Side-chain edits in a minibinder against an LprI-like protein

The target was a protein containing a lysozyme inhibitor LprI-like N-terminal domain, and the sequence used may represent a single domain. The binding site comprised helical surfaces and adjoining loops, two of them rich in glycine.

Target sequence: MSLPRSLLLLTALILPALPVQAKEPQYSVTYDRCMDTSGGVTVEMLDCNAAELKRHDARLNAQYKAALAAHGETQQALLREAQRQWIKYRDANCSFYAQLTGGTMDRLNSSSCVLEATARRADELEGLAGM

Starting minibinder, 81 residues: MRRRRKQRGWPRGLRGFWEIIVDGEHIIVAIYQHLNKIYLFFYLSDGTEFTVVLTFKSEEEADRAAELLEDFFEVLEELSQ

A model of the two together, with the target as the first chain:
């Protein structure tokens, strides 16, 4: 019995690595209504972002406390440091948009950046709290 | 800053912005979308700013219109240089 010396063409089925995207944080129905009624007025849109940010900042603080409570001293120390650095990072990163165009849209973009980062971090901390 | 297509990590709703030159004047146009509405922000060289709001029957229709507007302003930016 002999197998022909077949060239074992390693047909590596290379599945394309689809980029895995972080799910966008959910905003409230109140935010959607606020934006819908803003009429495109930048001050009104900024107020919508500020109100939603208060909601997610409250979520973030609650989930941060829950995450600390769910873990021992080693993880607590790491999380406290990570949170300090995250705040610095968020503020620096979102400042990029504050002077991007020179128009009032810069304020809207910067505030939207802070809002989304805060809501996303609250989701991350919720995950840590459930570990 | 040149025209920017929406990319991952941009502020929510920002579809892009472009600098268009008309008779030597620089105009910045930005497209912002929320649900079924498109906001066109214009920033003129003299400091004047104004917004045009386009309202569509659905978010899908707004998204399609925004894509066409993005292509239009991309071409305008290129041609105006």
């Amino acid at each position: 019995m002999s197998l022909p010396r077949s060239l074992l063409l390693l047909t590596a089925l290379i599945l394309p690595a689809l980029p895995v995207q972080a799910k966008e944080p959910q905003y409230s129905v109140t935010y959607d209504r606020c934006m819908d009624t803003s009429g495109g007025v930048t001050v009104e849109m900024l107020d919508c972002n500020a109100a939603e940010l208060k909601r997610h900042d409250a979520r973030l603080n609650a989930q941060y406390k829950a995450a600390l409570a769910a873990h021992g001293e080693t993880q607590q120390a790491l999380l406290r440091e990570a949170q300090r650095q995250w705040i610095k990072y968020r503020d620096a990163n979102c400042s990029f948009y504050a002077q991007l165009t020179g128009g009032t849209m810069d304020r809207l973009n910067s505030s939207s950046c802070v809002l989304e980062a805060t809501a996303r971090r609250a989701d991350e901390l919720e995950g840590l709290a459930g570990m | 800053m040149r025209r920017r297509r929406k990319q991952r990590g941009w502020p929510r709703g920002l579809r892009g912005f472009w600098e268009i030159i008309v008779d030597g004047e620089h105009i910045i146009v930005a497209i912002y979308q929320h649900l079924n509405k498109i906001y066109l922000f214009f920033y003129l060289s003299d400091g004047t700013e104004f917004t045009v709001v386009l309202t569509f029957k659905s978010e899908e229709e707004a998204d399609r219109a925004a894509e066409l507007l993005e292509d239009f302003f991309e071409v305008l930016e290129e041609l105006s240089q």

All structures and outcomes described here were computed, and none came from measurement. Each mutant was built from and compared with the baseline, the best design up to that point, and its edits were kept only where stated. Edited positions always belong to the binder.

The first mutant combined Pro11→Leu, Ile28→Met, His34→Phe and Glu49→Asp, and computed binding went down sharply. In the baseline, Pro11 lay against target Tyr97, Asn109 and Ser112, and Ile28 against target Thr101, while His34 and Glu49 hydrogen-bonded to target Asp32 and Thr104, respectively. The mutant could not be placed reliably on the target, and no single edit could be blamed.

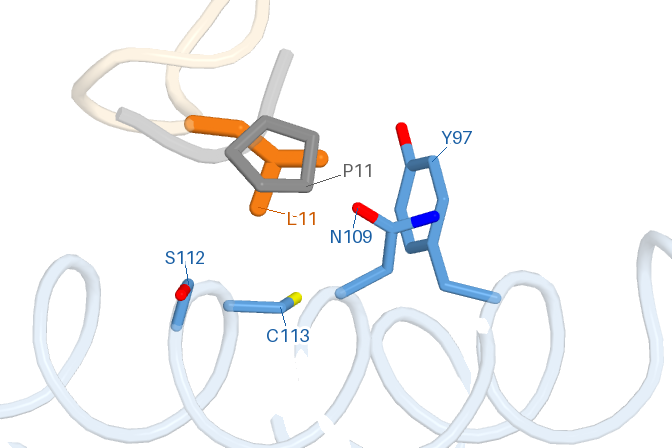
Pro11→Leu near target Tyr97, Asn109, Ser112 and Cys113, with the old side chain gray, the new one orange and target residues blue. The close-ups each come from a single predicted structure, whose polar contacts are dashed; the text goes by what most predictions agree on, which may be fewer bonds.

Glu49→Lys, in the fourth strand, was predicted to impair binding. Glutamate had hydrogen-bonded to both the backbone and side chain of target Thr104, whereas lysine hardly reached that residue. Lysine cannot accept hydrogen bonds as a carboxylate does, which probably explained the result, although binder Ile28 and Tyr32 also lost some packing.

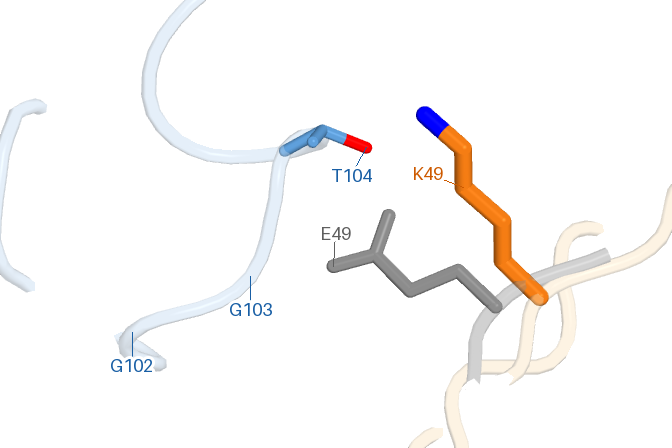
Glu49→Lys beside target Gly102, Gly103 and Thr104.

Val53→Tyr, on the same strand, was predicted to be harmful. Valine had only grazed target Gly39 and Gly40, and tyrosine rested against Gly39. This added contact did not explain the decline.

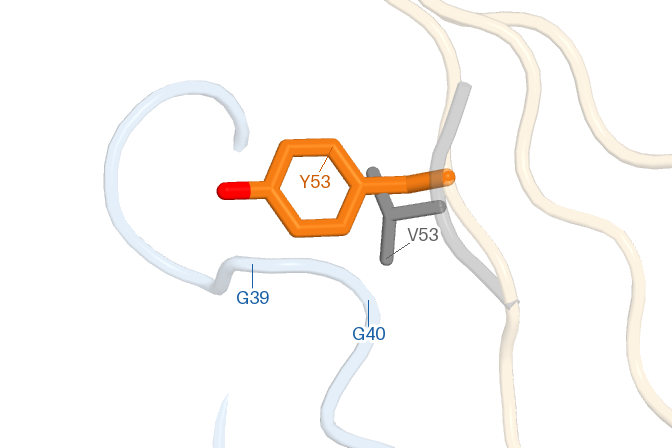
Val53→Tyr with target Gly39 and Gly40.

With Tyr32→Phe and Tyr43→Lys, computed binding went up, and both edits entered the baseline. Lacking the hydroxyl, binder Phe32 gave up a hydrogen bond to target Ser112; it kept contact with target Met45 and Leu108 and exchanged Met105 for Met35. Binder Lys43 lay along target Gly102 and Gly103, where tyrosine had met only Gly103. A nonpolar ring may have suited the methionine-rich patch, but neither edit was tested alone.

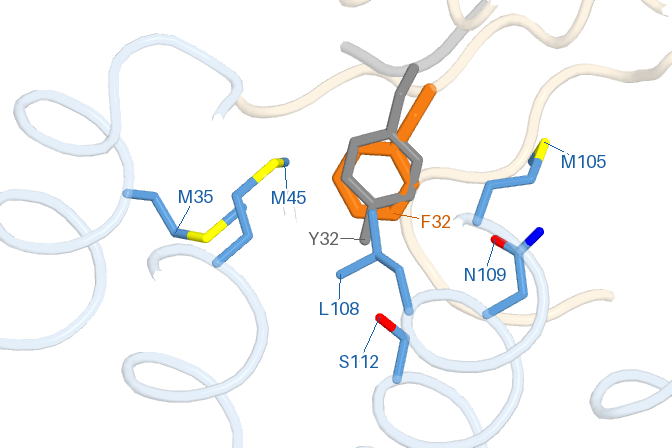
Tyr32→Phe among target Met35, Met45, Met105, Leu108 and Ser112.

Ala30→Gly, in the second strand, was predicted to be advantageous and was carried forward. The alanine methyl group had pressed against target Met105, which glycine scarcely touched. Removing it may have given the methionine room to settle against the binder's sheet.

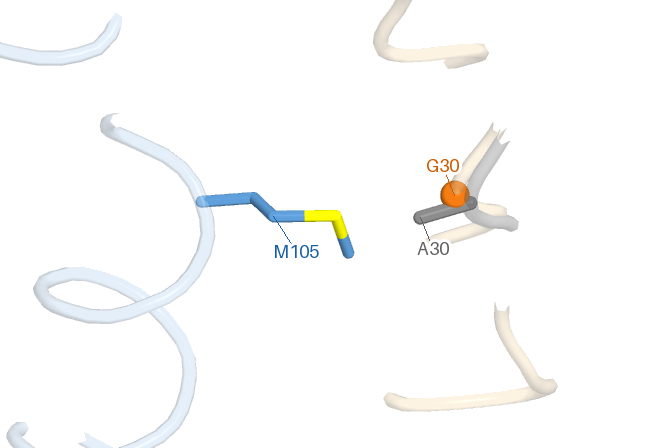
Ala30→Gly opposite target Met105.

Gln7→Met left computed binding essentially unchanged. Neither side chain made a lasting contact with the target from this loop position.

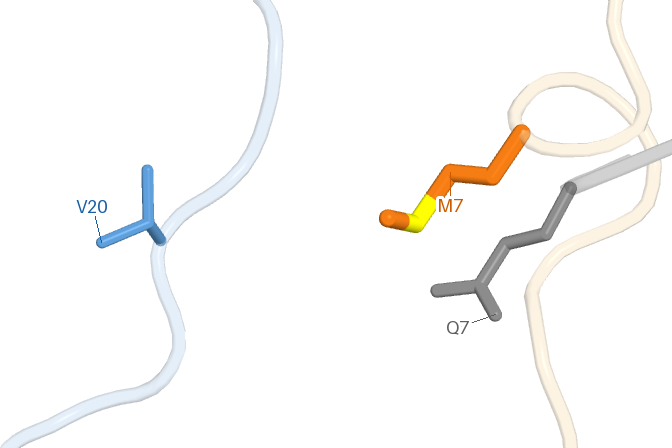
Gln7→Met with target Val20.

Phe32→Trp was predicted to be tolerated, without a clear gain, so phenylalanine stayed. Tryptophan preserved the packing against target Met35, Met45 and Leu108 and added a hydrogen bond to Asn109. Binder Leu14 meanwhile lost contact with target Tyr97, which may have offset the new bond.

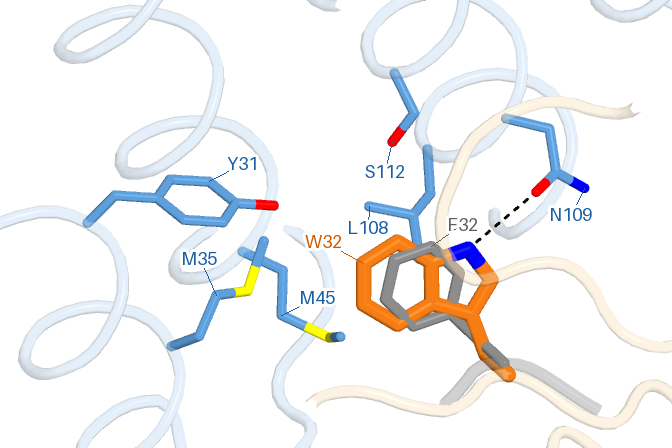
Phe32→Trp among target Met35, Met45, Leu108 and Asn109.

Lys43→Arg was predicted to be harmless but offered no advantage. Both long, positively charged side chains lay against target Gly102 and Gly103, suggesting that this loop accepted either.

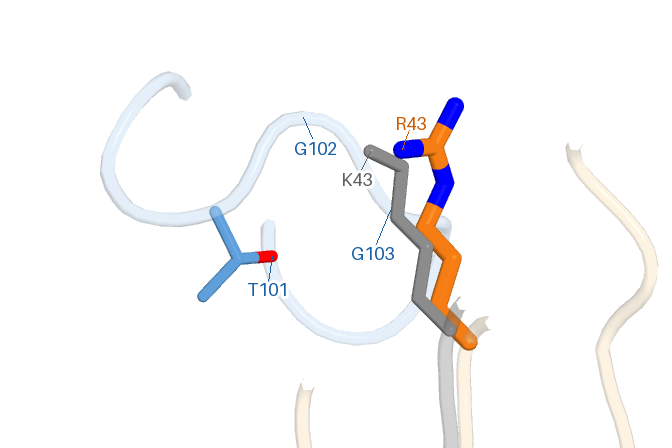
Lys43→Arg beside target Thr101, Gly102 and Gly103.

A mutant carrying Gly9→Val, Arg12→Asn, His34→Leu and Phe41→Tyr was predicted to be severely damaging. Binder Arg12 had formed a salt bridge with target Glu24 and a hydrogen bond to the Pro25 backbone, both probably beyond asparagine's reach. Leucine could not reproduce the His34 hydrogen bond to target Asp32, and tyrosine added a hydroxyl to a ring that had faced target Met45, Met105 and Leu108. No reliable complex emerged, so these explanations remained conjecture.

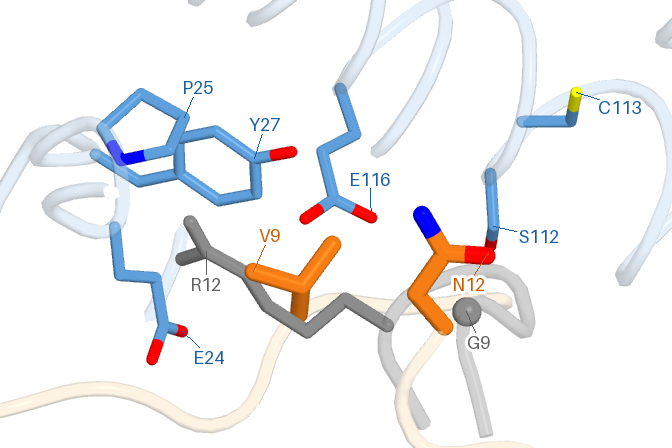
Arg12→Asn and Gly9→Val overlaid on the baseline pose, with target Glu24, Pro25, Tyr27 and Glu116.

Phe17→His together with Gly30→Ser lowered computed binding. Histidine retained the contacts with target Leu100 and Thr101, though with a more polar ring, and serine restored side-chain contact with target Met105. Either poorer hydrophobic packing or renewed crowding of the methionine could have been responsible.

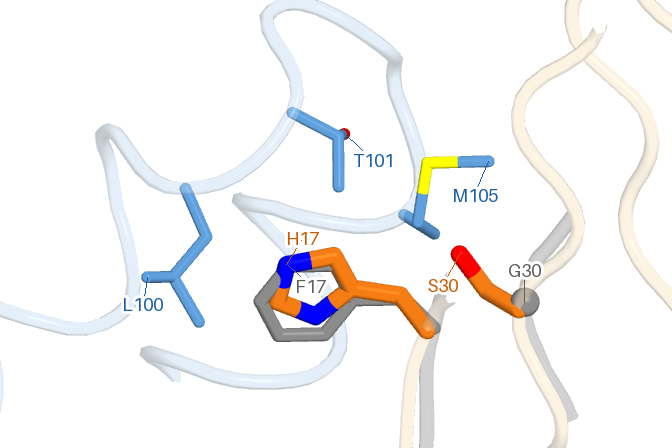
Phe17→His and Gly30→Ser with target Leu100, Thr101 and Met105.

Gly30→Glu was predicted to impair binding. Where glycine had left space, glutamate touched target Gly103 and Met105 and hydrogen-bonded to Thr101 and the backbone of Thr104 and Met105. It also brought a negative charge close to target Asp106. Repulsion and crowding plausibly outweighed the new bonds, consistent with the earlier preference for glycine over alanine.

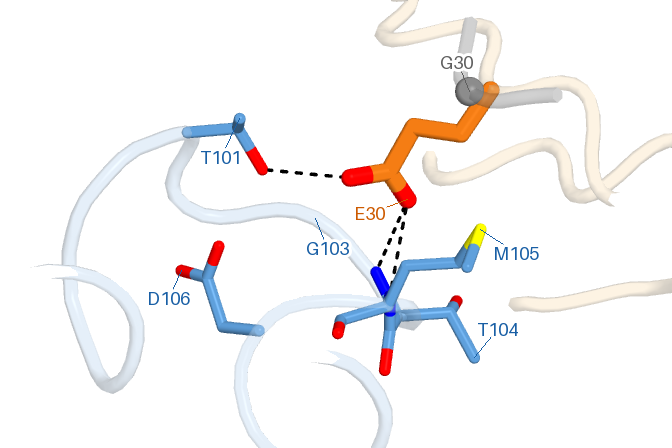
Gly30→Glu among target Thr101, Gly103, Thr104, Met105 and Asp106.

After Arg12→Tyr and Leu14→Thr, computed binding fell steeply. Binder residue 12 abandoned target Glu24, Pro25 and Tyr27 and lay against Tyr97, Cys113 and Glu116. Binder Thr14 hydrogen-bonded to target Asn109 but lost leucine's contact with Tyr97, and the binder shifted. Arginine may have been an anchor for this loop, although its effect was not isolated.

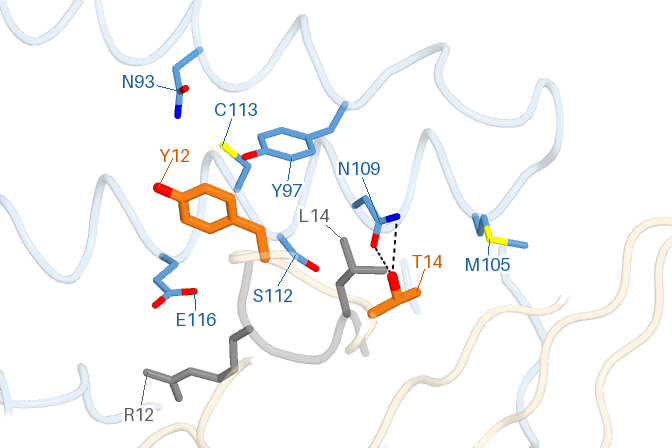
Arg12→Tyr and Leu14→Thr with target Tyr97, Asn109, Cys113 and Glu116.

Gly16→Trp, Phe17→Asn, Gly30→Arg and Glu49→Arg were jointly predicted to be very harmful. The binder adopted a different pose, in which Trp16 merely brushed target Met105 and Asn17 lost the hold on target Leu100 and Thr101. Binder Arg30 hydrogen-bonded to target Gly40 and Thr42, and Arg49 to target Gly39 instead of Thr104. These new bonds apparently did not compensate for the lost arrangement.

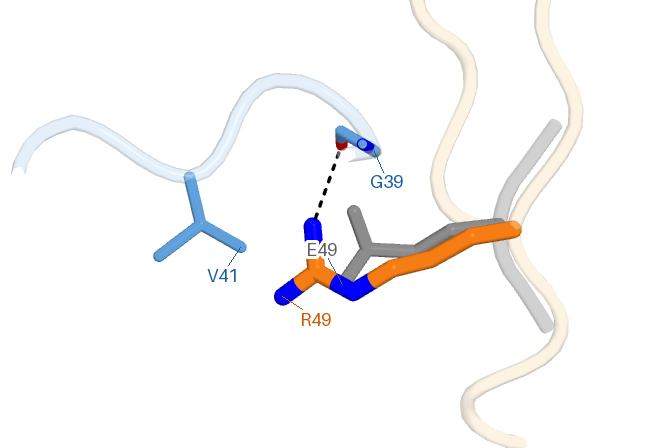
Glu49→Arg near target Gly39 and Val41, with the baseline binder overlaid on the mutant's pose.

Combining Arg5→His, Leu14→Tyr, Phe17→Leu and Val53→Ile sent computed binding down. Position 5 made no persistent contact before or after. Binder Tyr14 kept target Asn109 but lost Tyr97, while Leu17 added target Met105 to its existing partners. Binder Ile53 reached target Gly39, but nearby Thr51 on the same strand lost target Gly40. The losses may have mattered more than the gains.

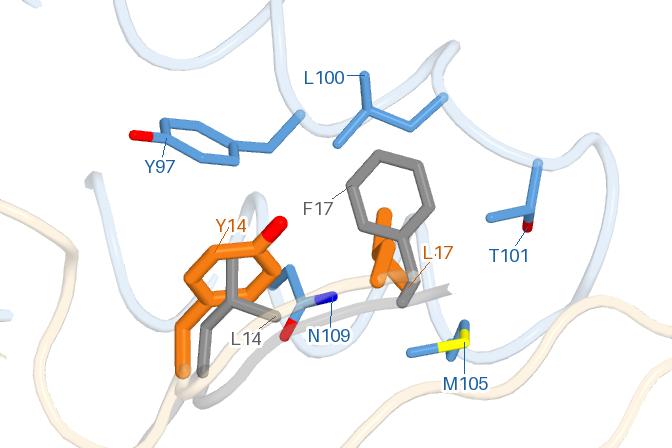
Phe17→Leu and Leu14→Tyr with target Tyr97, Leu100, Thr101, Met105 and Asn109.

Leu14→Phe was predicted to be neutral. Phenylalanine maintained leucine's contacts with target Tyr97 and Asn109 and also reached Leu100. The position seemed to accommodate a larger nonpolar group without benefiting from it.

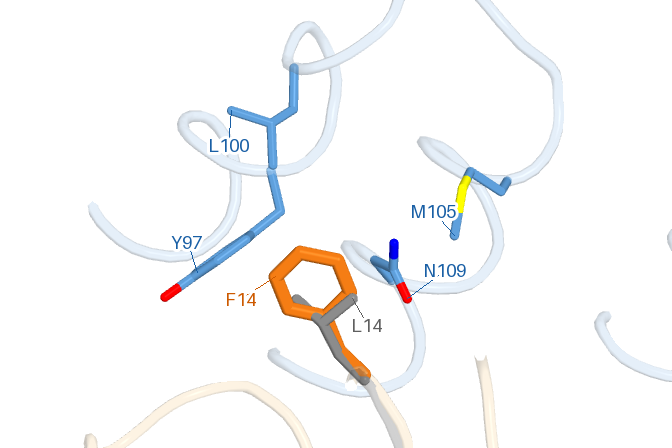
Leu14→Phe beside target Tyr97, Leu100, Met105 and Asn109.

Met1→Ser, Arg8→Ala, Leu14→Met and Phe41→Met were together predicted to improve binding, and all were kept. Positions 1 and 8 had no stable target contact in either form. Binder Met14 retained target Tyr97 and Asn109, while Met41 kept target Met105 and Leu108 but released Met45. Binder Ile28 gained contact with target Met105, and binder Phe32 and the Arg12 backbone both engaged target Ser112. Flexible methionines may have let the surfaces fit more closely, but the contributions could not be separated.

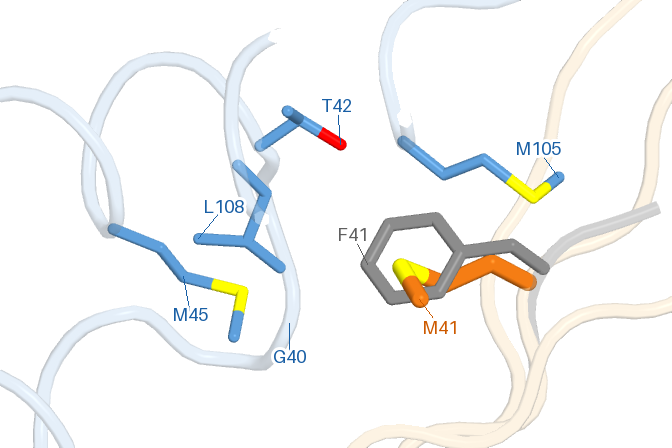
Phe41→Met among target Gly40, Thr42, Met45, Met105 and Leu108.

This mutant was the best design overall, carrying Met1→Ser, Arg8→Ala, Leu14→Met, Ala30→Gly, Tyr32→Phe, Phe41→Met and Tyr43→Lys. Its computed binding was far better than that of the starting design, and its interface was predicted with confidence.

Final sequence: SRRRRKQAGWPRGMRGFWEIIVDGEHIIVGIFQHLNKIYLMFKLSDGTEFTVVLTFKSEEEADRAAELLEDFFEVLEELSQ

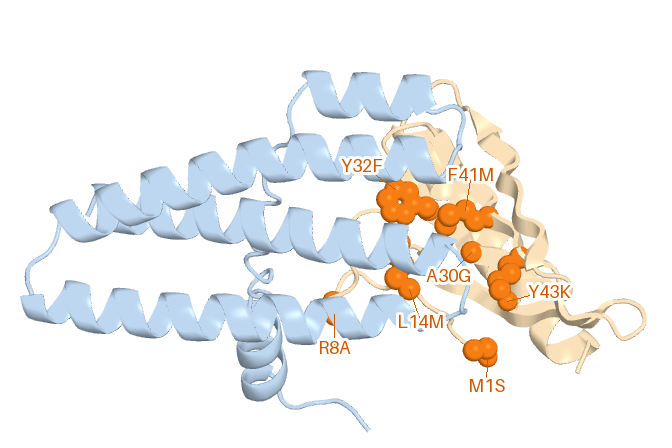
The final complex, with the target pale blue, the binder pale orange and side chains that differ from the start as orange spheres.

Overall, the predictions favored a nonpolar binder surface over target Met45, Met105 and Leu108, with phenylalanine or tryptophan at position 32 and glycine at 30. Methionine at 41 was supported only in combination with other edits. Beside this patch, they favored hydrophobic side chains at 14 and 17, facing target Tyr97 and Leu100, and accepted lysine or arginine at 43. Among the polar contacts, binder Glu49 at target Thor104 had the most direct support. Binder Arg12 near target Pro25 and Tyr27, His34 at target Asp32, and Pro11 against target Tyr97 also appeared worth preserving, though they were changed only alongside other residues. The predictions argued against adding a side chain at 30, placing a positive charge at 49 or tyrosine at 53, and replacing several polar anchors at once.